Tuning a minibinder against a MORN repeat protein

The target was a MORN repeat protein from Bacteroidota, or possibly one domain of it. The binding site lay across its beta strands and adjoining loops, where hydrophobic side chains mixed with polar groups and exposed backbone.

Target sequence: MDFNKKNILTVTVIFLQLSCELPKTKNNVVVHYKKITANRELPQGVTINGLKQGLWIDYDTLGHFRSSVSFLNGIENGEFRIFGEFGKLVQKVDIQEGKYNGRFENYGENGKIYAMGNYKNNKKIGDWLYYDDNGVLTEQEKWDNGKMLSKKVFKK

Starting binder, a 66-residue design that met the target with two helices: ELTAEEAVQAFNEFMQEGEAEVSSKSGDDEETEKRYDAVYDLFSQGLDLLPKDLEAFLEFLAELKQ

Modelled complex:
């Protein structure tokens, strides 16, 4: 088993199955990491037979999180998270089969929700709600299949 | 003996534990940097175990979830 000391740790896992109906299988499992400094490495994620599986983390040059998302057989599937200045969470969005599908949340500097809504297959649906720094609703949009039906702005 | 699927699941849980240290909480800049210190400690410990001793890596993860 050979390891790439610069950026890739390769682990070969031999999968032994006891079954009359199934052949033995061998999977090439590779752990990927990013080198931040000469002596510091952080795990990015894993591939099986070249396909990303599970949680993957992208890092900035300081080793803070820039984004994270889960994969299923090389396709984004799960919660996508985006990190801003100082590595703080600024956005979450659900992804299914590589498309925005589910809940969207955007956070302000105080950690409170600044905007939220839902997607279906990359298109906005339903209510989209926006808040000020005090958590007060300031705007509401209604969406149907990626088209805005209405927009209401509230007085402060 | 562990299967490839079980090993990958364990690694995914390891990644999730590290990511959750920051993503599941809010705080000021100082609190956030402390959380990143915890992430770096967790990831460093797990990466030291993984290529050498998968069983020890799994025990490490089980203790973190306690």
């Amino acid at each position: 088993m050979d390891f790439n000391k610069k950026n890739i740790l390769t682990v070969t896992v031999i999968f032994l199955q006891l079954s009359c109906e199934l052949p033995k299988t061998k999977n090439n499992v590779v752990v990927h990491y990013k080198k931040i400094t000469a002596n510091r490495e952080l795990p990015q994620g894993v591939t099986i037979n070249g396909l990303k599986q599970g949680l993957w983390i992208d890092y900035d040059t300081l080793g803070h999180f820039r984004s994270s998302v889960s994969f299923l057989n090389g396709i984004e599937n799960g919660e996508f998270r985006i990190f801003g200045e100082f590595g703080k969470l600024v956005q979450k969005v659900d992804i299914q089969e590589g498309k925005y599908n589910g809940r969207f949340e955007n956070y302000g500097e105080n950690g409170k929700i600044y905007a939220m809504g839902n997607y279906k297959n990359n298109k906005k649906i339903g209510d989209w709600l926006y808040y000020d720094d005090n958590g007060v609703l300031t705007e509401q949009e209604k969406w149907d299949n990626g088209k805005m039906l209405s927009k209401k702005v509230f007085k402060k | 003996e562990l299967t490839a699927e079980e090993a990958v699941q364990a690694f995914n849980e390891f990644m999730q534990e590290g990511e959750a240290e920051v993503s599941s909480k809010s705080g000021d800049d100082e609190e956030t940097e402390k959380r990143y210190d915890a992430v770096y400690d967790l990831f460093s410990q797990g990466l030291d175990l993984l290529p050498k001793d998968l069983e020890a890596f799994l025990e490490f993860l089980a203790e973190l979830k306690q």

The structures and binding outcomes here were all predicted by computer, and none was measured. In each round, a script made one or two replacements in the template, meaning the best design so far.

In round 1, predicted affinity following Glu19Lys turned out far lower. Glu19, on the binder's first helix, had formed a salt bridge with the target's Arg81 and a hydrogen bond with its Ser68. The lysine variant had no reliable docked structure, plausibly because it put a positive charge beside another positive charge.

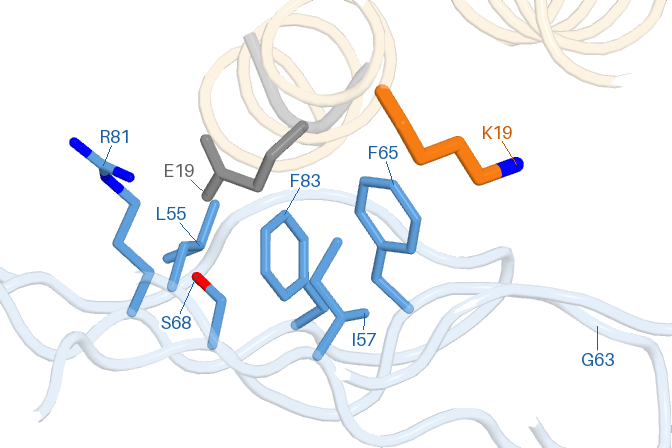
Glu19Lys laid onto the earlier pose, with the old side chain gray, the new one orange and target residues, including Ser68 and Arg81, blue. Only one of the repeated predictions is pictured each time, with dashes for its possible hydrogen bonds; the discussion ignores those that don't recur across predictions.

As for Tyr36Arg in round 2, the binder ended up binding much worse in the model. On the second helix, Tyr36 had rested against the target's His64, Phe65 and Gly87, hydrogen bonding to the backbone of the latter two. Arginine managed only a bond to the target's Phe86 backbone, and the binder shifted. A flexible, charged chain seemed a poor substitute for the ring.

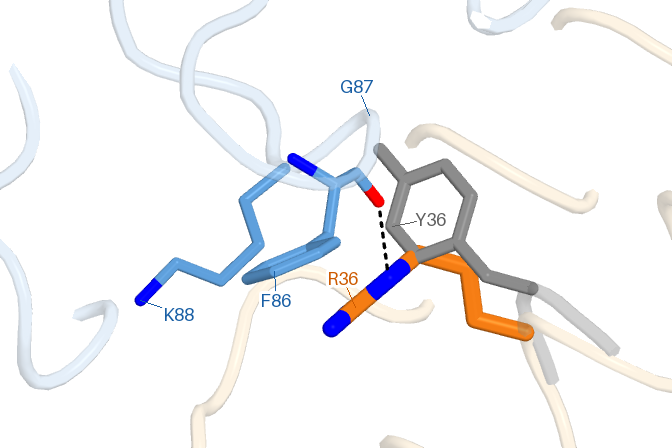
Tyr36Arg near the target's Phe86 and Gly87, with the old binder laid onto the new pose.

The Ala4Val and Asn12Ser form from round 3 was predicted to grip the target more tightly, and it became the template. On the first helix, Ala4 had hardly reached the target, whereas valine settled against the target's hydrophobic Ile48. Ser12 kept asparagine's hydrogen bond to the target's Leu55 backbone and added packing against that residue. The binder also took a different pose, so neither replacement could be credited alone.

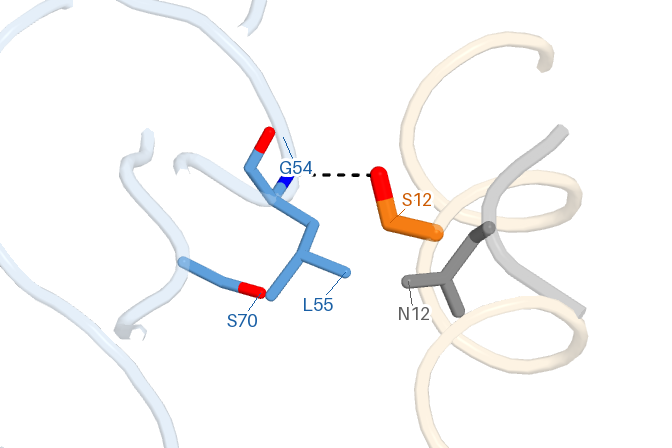
Asn12Ser beside the target's Gly54 and Leu55.

Round 4 modified the binder through Leu2Met and Met15Arg, and its predicted affinity fell sharply. Leu2, at the binder's tip, had made no lasting contact, while Met15 on the first helix had grazed the target's Leu55. No dependable pose emerged. A charge beside that leucine was a possible cause, but such sparse contacts explained little.

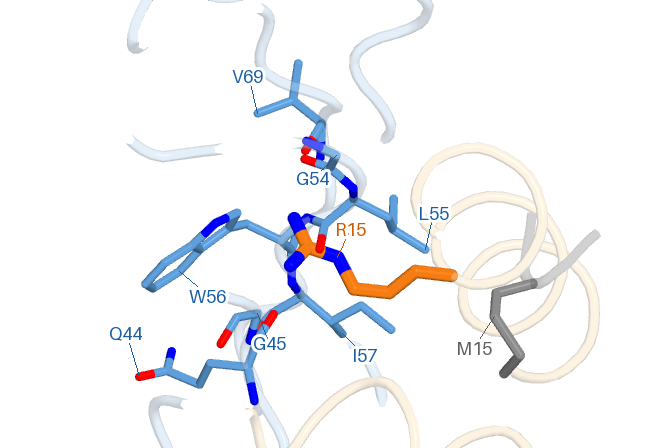
Met15Arg laid onto the earlier pose, near the target's Leu55 and Ile57.

In round 5, computed affinity following Glu13Ala and Leu50Gln came out far lower, and the model could not place the binder with confidence. Glu13 had no regular partner on the target, but Leu50, on the second helix, had leaned on the target's Val46. A polar amide may have spoiled that hydrophobic contact, though either replacement could also have unsettled the binder's fold.

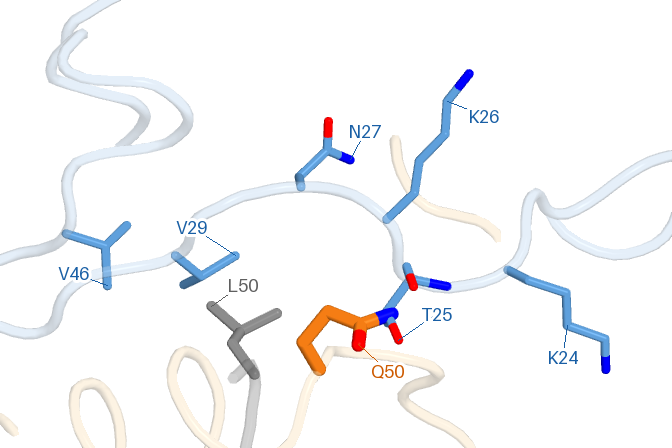
Leu50Gln laid onto the earlier pose, near the target's Val29 and Val46.

As for Phe14Val and Phe43Tyr in round 6, the binder was expected to bind about as well as before, and the template stayed. Position 14 made no consistent target contact in either form. On the second helix, Phe43 had touched the target's Pro43, Gln44, Leu55 and Ile57; tyrosine kept Ile57 and picked up Phe65. Retaining an aromatic ring may have been enough for this greasy patch.

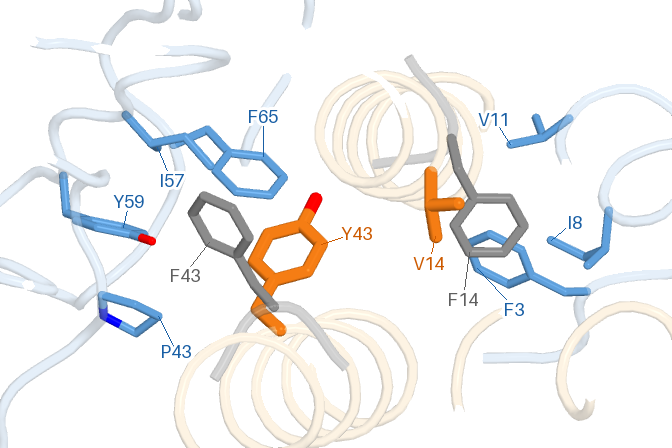
Phe43Tyr and Phe14Val, with target residues including Pro43, Ile57 and Phe65.

The Ser12Phe and Tyr36Phe form from round 7 gripped far less tightly in the prediction, with no trustworthy pose. Ser12 had sat close to the target's Gly54 and bonded to its Leu55 backbone, while Tyr36 had bonded to the backbone of the target's Phe65, Phe86 and Gly87. Both replacements removed a hydroxyl, and a ring at position 12 may also have been too bulky. Their effects could not be separated.

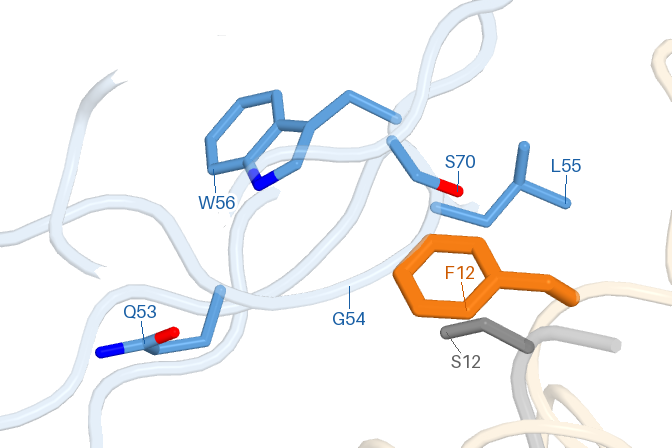
Ser12Phe laid onto the earlier pose, by the target's Gly54 and Leu55.

Round 8 introduced Tyr40Val, and predicted affinity held roughly steady, leaving the template in place. Tyr40, on the second helix, had lain against the target's Leu42 and Tyr59 and bonded to its Gly63 backbone. Valine instead touched the target's Pro43 and Phe65. The new hydrophobic packing apparently made up for what was lost.

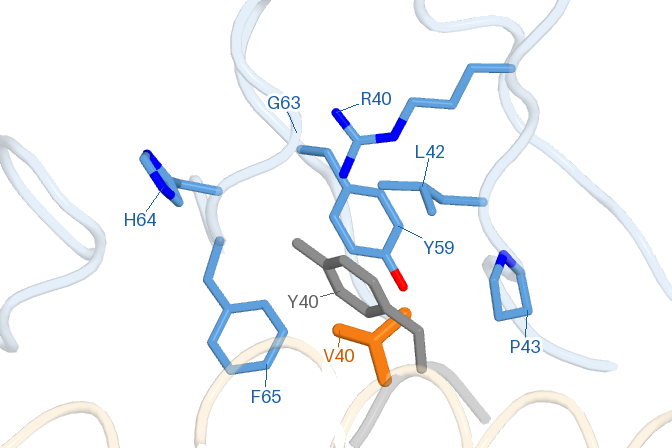
Tyr40Val among the target's Leu42, Pro43, Tyr59, Gly63 and Phe65.

In round 9, modelled affinity following Leu47Val proved much lower. Leu47, further along the second helix, had covered the target's Val31, Gly45 and Val46. Valine still met both valines but missed the glycine, and the binder shifted, parting its loop residue Ser26 from the target's Phe86. Valine's shorter reach and weaker liking for helices may both have mattered.

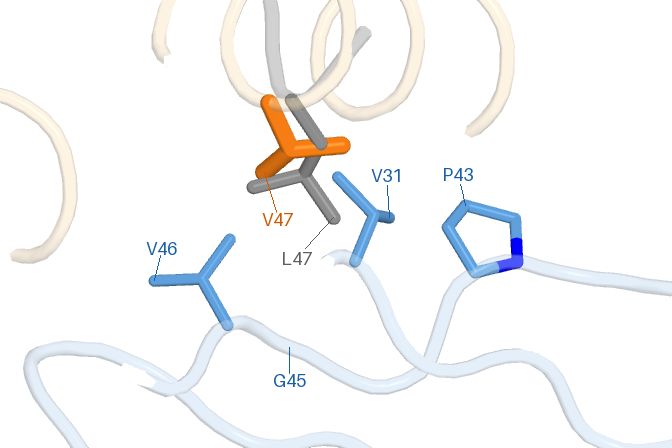
Leu47Val facing the target's Val31, Gly45 and Val46.

As for Glu5Arg and Val8Lys in round 10, the binder ended up with far worse predicted binding. Both original residues, a turn apart on the first helix, had packed against the target's Gln53, and the variant found no convincing placement. Long, positively charged side chains may have been awkward so near the target's hydrophobic Val46 and Ile48.

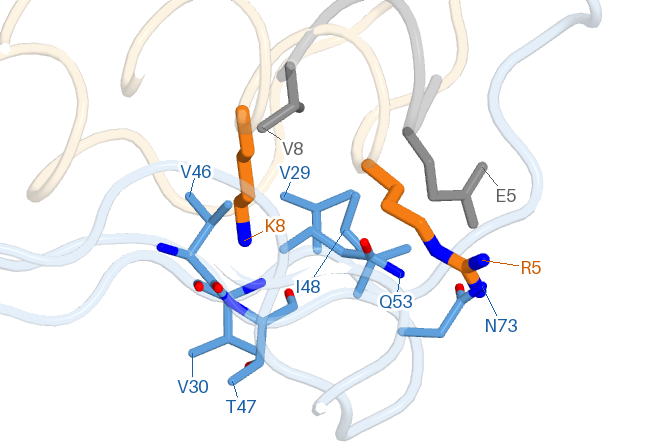
Val8Lys and Glu5Arg laid onto the earlier pose, near the target's Val46, Ile48 and Gln53.

The Glu5Tyr form from round 11 was computed to hold the target more tightly, and it became the template, keeping Val4 and Ser12. Glutamate had touched only the target's Gln53, while tyrosine spanned both Gln53 and Ile48. The pose shifted, bringing the binder's Val8 onto the target's Val46 and its Met15 onto the target's Leu55. The broad ring probably covered this partly hydrophobic surface better than a carboxylate could.

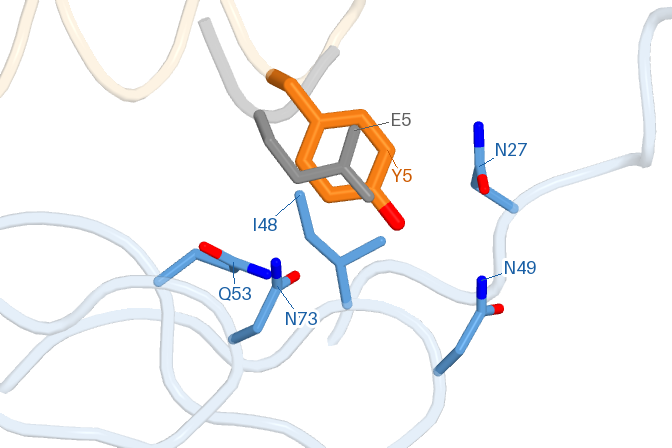
Glu5Tyr beside the target's Ile48 and Gln53.

Round 12 altered the binder through Tyr36Arg and Asp48Glu, and its expected affinity dropped steeply. Arg36 touched and hydrogen bonded to the target's His64, but lost tyrosine's packing and backbone bonds with the target's Phe65 and Phe86. Near the end of the second helix, Glu48 preserved aspartate's bond to the target's Tyr33. The pose moved, and the contacts pointed toward position 36 without clearing position 48.

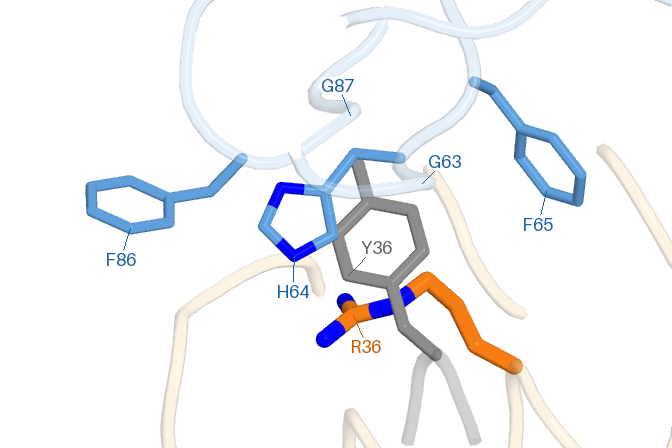
Tyr36Arg near the target's His64, Phe65 and Phe86.

In round 13, predicted affinity following Ser44Arg was far lower. Ser44, on the second helix, had only brushed the target's Tyr33 and Pro43. Arginine gained a hydrogen bond to the target's Glu41 backbone, but the binder shifted and its Met15 left the target's Leu55. Fitting in the long side chain may have cost more than the new bond returned.

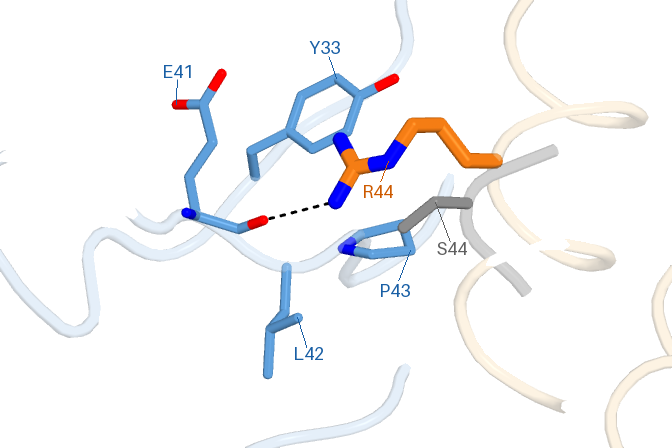
Ser44Arg near the target's Tyr33, Glu41 and Pro43.

As for Val8Gln and Glu19Trp in round 14, the binder was modelled as binding much worse. Gln8 stayed against the target's Val46 and added a bond to its Gln53 backbone. Trp19 lay on the target's Ile57 and Phe65, but gave up the salt bridge to Arg81 and the bond to Ser68, and the pose shifted. Together with round 1, this suggested a need for the carboxylate, although Gln8 may have contributed.

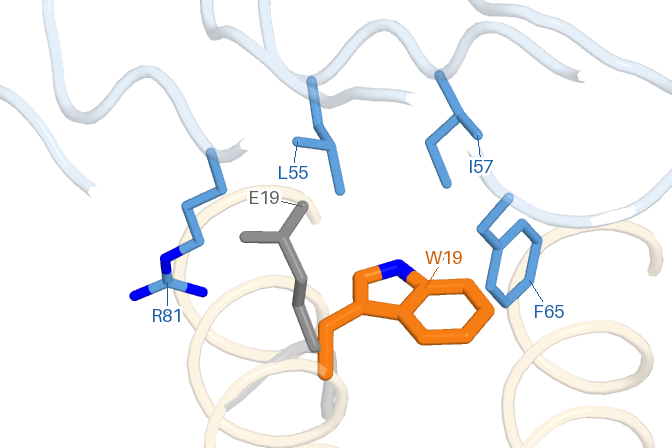
Glu19Trp near the target's Ile57, Phe65 and Arg81, with the old binder laid onto the new pose.

The Val8Phe and Asp48Glu form from round 15 had a far weaker predicted grip. Phe8 kept valine's contacts with the target's Val46 and Gln53 and added Gly54, while Glu48 still bonded to the target's Tyr33 and also packed against Val31 and Tyr33. Those gains did not explain the result. The larger side chains may have strained the fit elsewhere, since the binder's Tyr36 lost its bond to the target's Phe65 backbone.

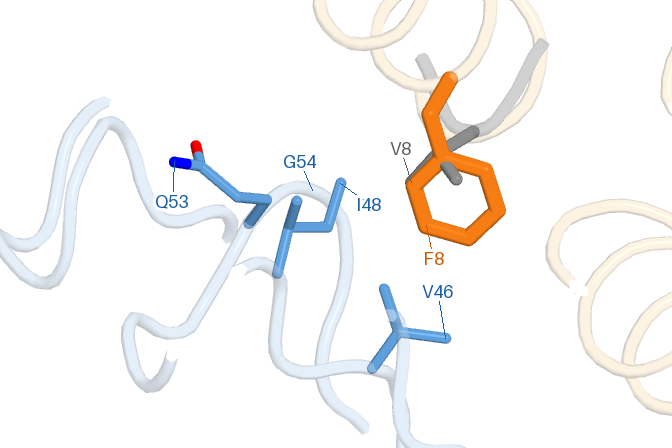
Val8Phe against the target's Val46, Gln53 and Gly54.

Round 16 changed the binder through Glu1Asp and Glu33Leu, and its computed affinity fell. Position 1 went from no stable contact to a faint one with the target's Thr25 and Asn27. On the second helix, Glu33 had hydrogen bonded to the target's His64; leucine packed against His64 and Phe86 but could not make that bond. The pose shifted, and the missing polar link seemed the likelier cause.

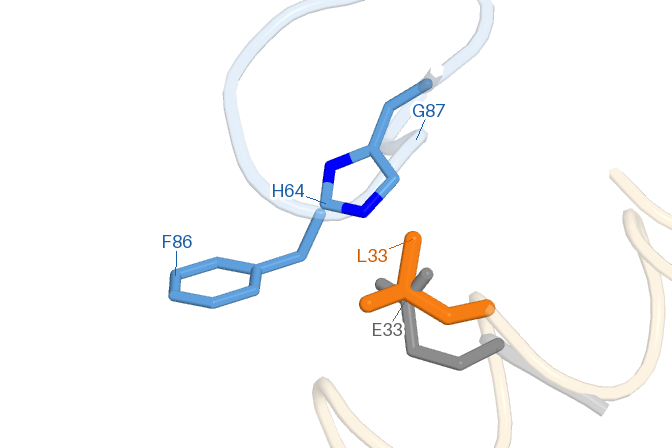
Glu33Leu by the target's His64 and Phe86, with the old binder laid onto the new pose.

In round 17, predicted affinity following Tyr36Arg alone turned out lower. Arginine bonded to the target's His64 and Phe86 backbone, yet no longer packed on Phe65 or Phe86, again suggesting that the ring mattered. The decline was milder than in round 12, which used the same template, hinting that Asp48Glu had added its own penalty there.

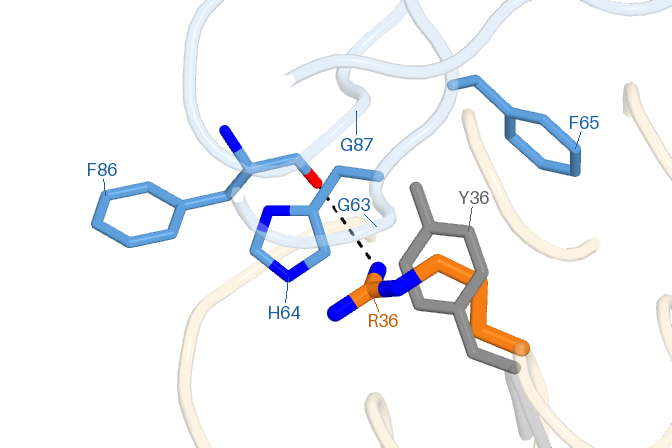
Tyr36Arg with the target's His64, Phe65, Phe86 and Gly87.

As for Glu33Asp in round 18, the binder ended up binding worse in the model. Glutamate had both packed against and bonded to the target's His64, whereas aspartate, one carbon shorter, scarcely reached it. With the charge unchanged, length appeared to be the issue.

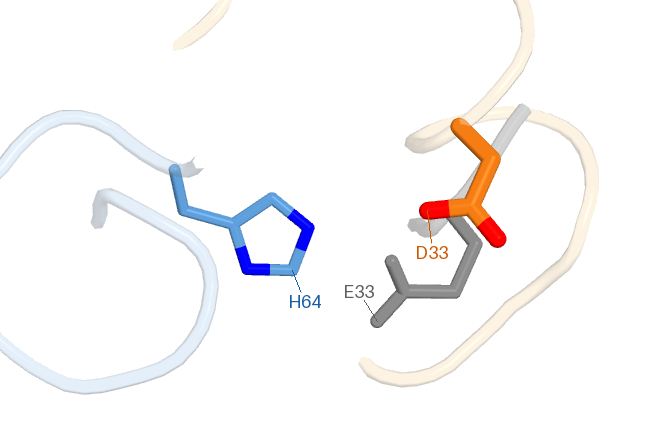
Glu33Asp next to the target's His64.

The best design overall was the template from round 11, carrying Ala4Val, Glu5Tyr and Asn12Ser. It had a confidently modelled interface and was predicted to bind far better than the starting binder.

Final sequence: ELTVYEAVQAFSEFMQEGEAEVSSKSGDDEETEKRYDAVYDLFSQGLDLLPKDLEAFLEFLAELKQ

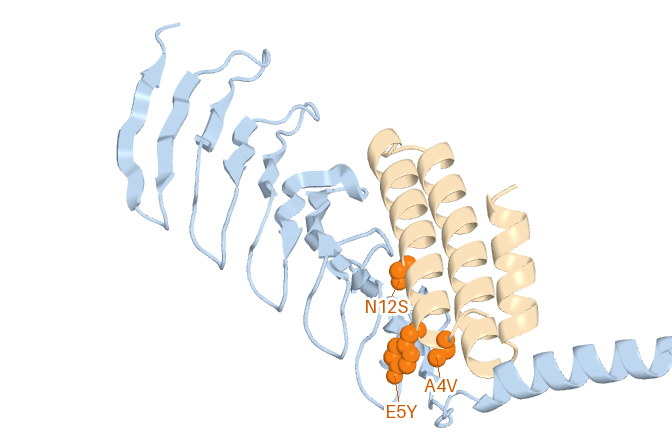
The final complex, with the target pale blue, the binder pale orange and side chains that differ from the start as orange spheres.

On the binder's first helix, the predictions favored hydrophobic cover for the target's Ile48 from Val4 and Tyr5, with tyrosine's benefit shown on its own. They kept a compact Val8 against the target's Val46, a small hydrogen-bonding Ser12 at its Leu55 backbone, and an acidic Glu19 facing its Arg81 and Ser68.

On the second helix, they favored Glu33, long and polar enough to bond to the target's His64, and Tyr36, which combined ring packing with backbone bonds at the target's Phe65 and Phe86. Leucine suited position 47, over the target's Val31, and aspartate was the safer partner at position 48 for the target's Tyr33. Positions 40 and 43 were more forgiving, accepting valine and tyrosine respectively.

The predictions argued against lysine at binder position 19, arginine at 36 or 44, and shortening the side chains at 33 or 47. Less certainly, because these came in pairs of replacements, they also disfavored extra bulk at 8 or 12, positive charge at 5, 8 or 15, and a polar residue at 50.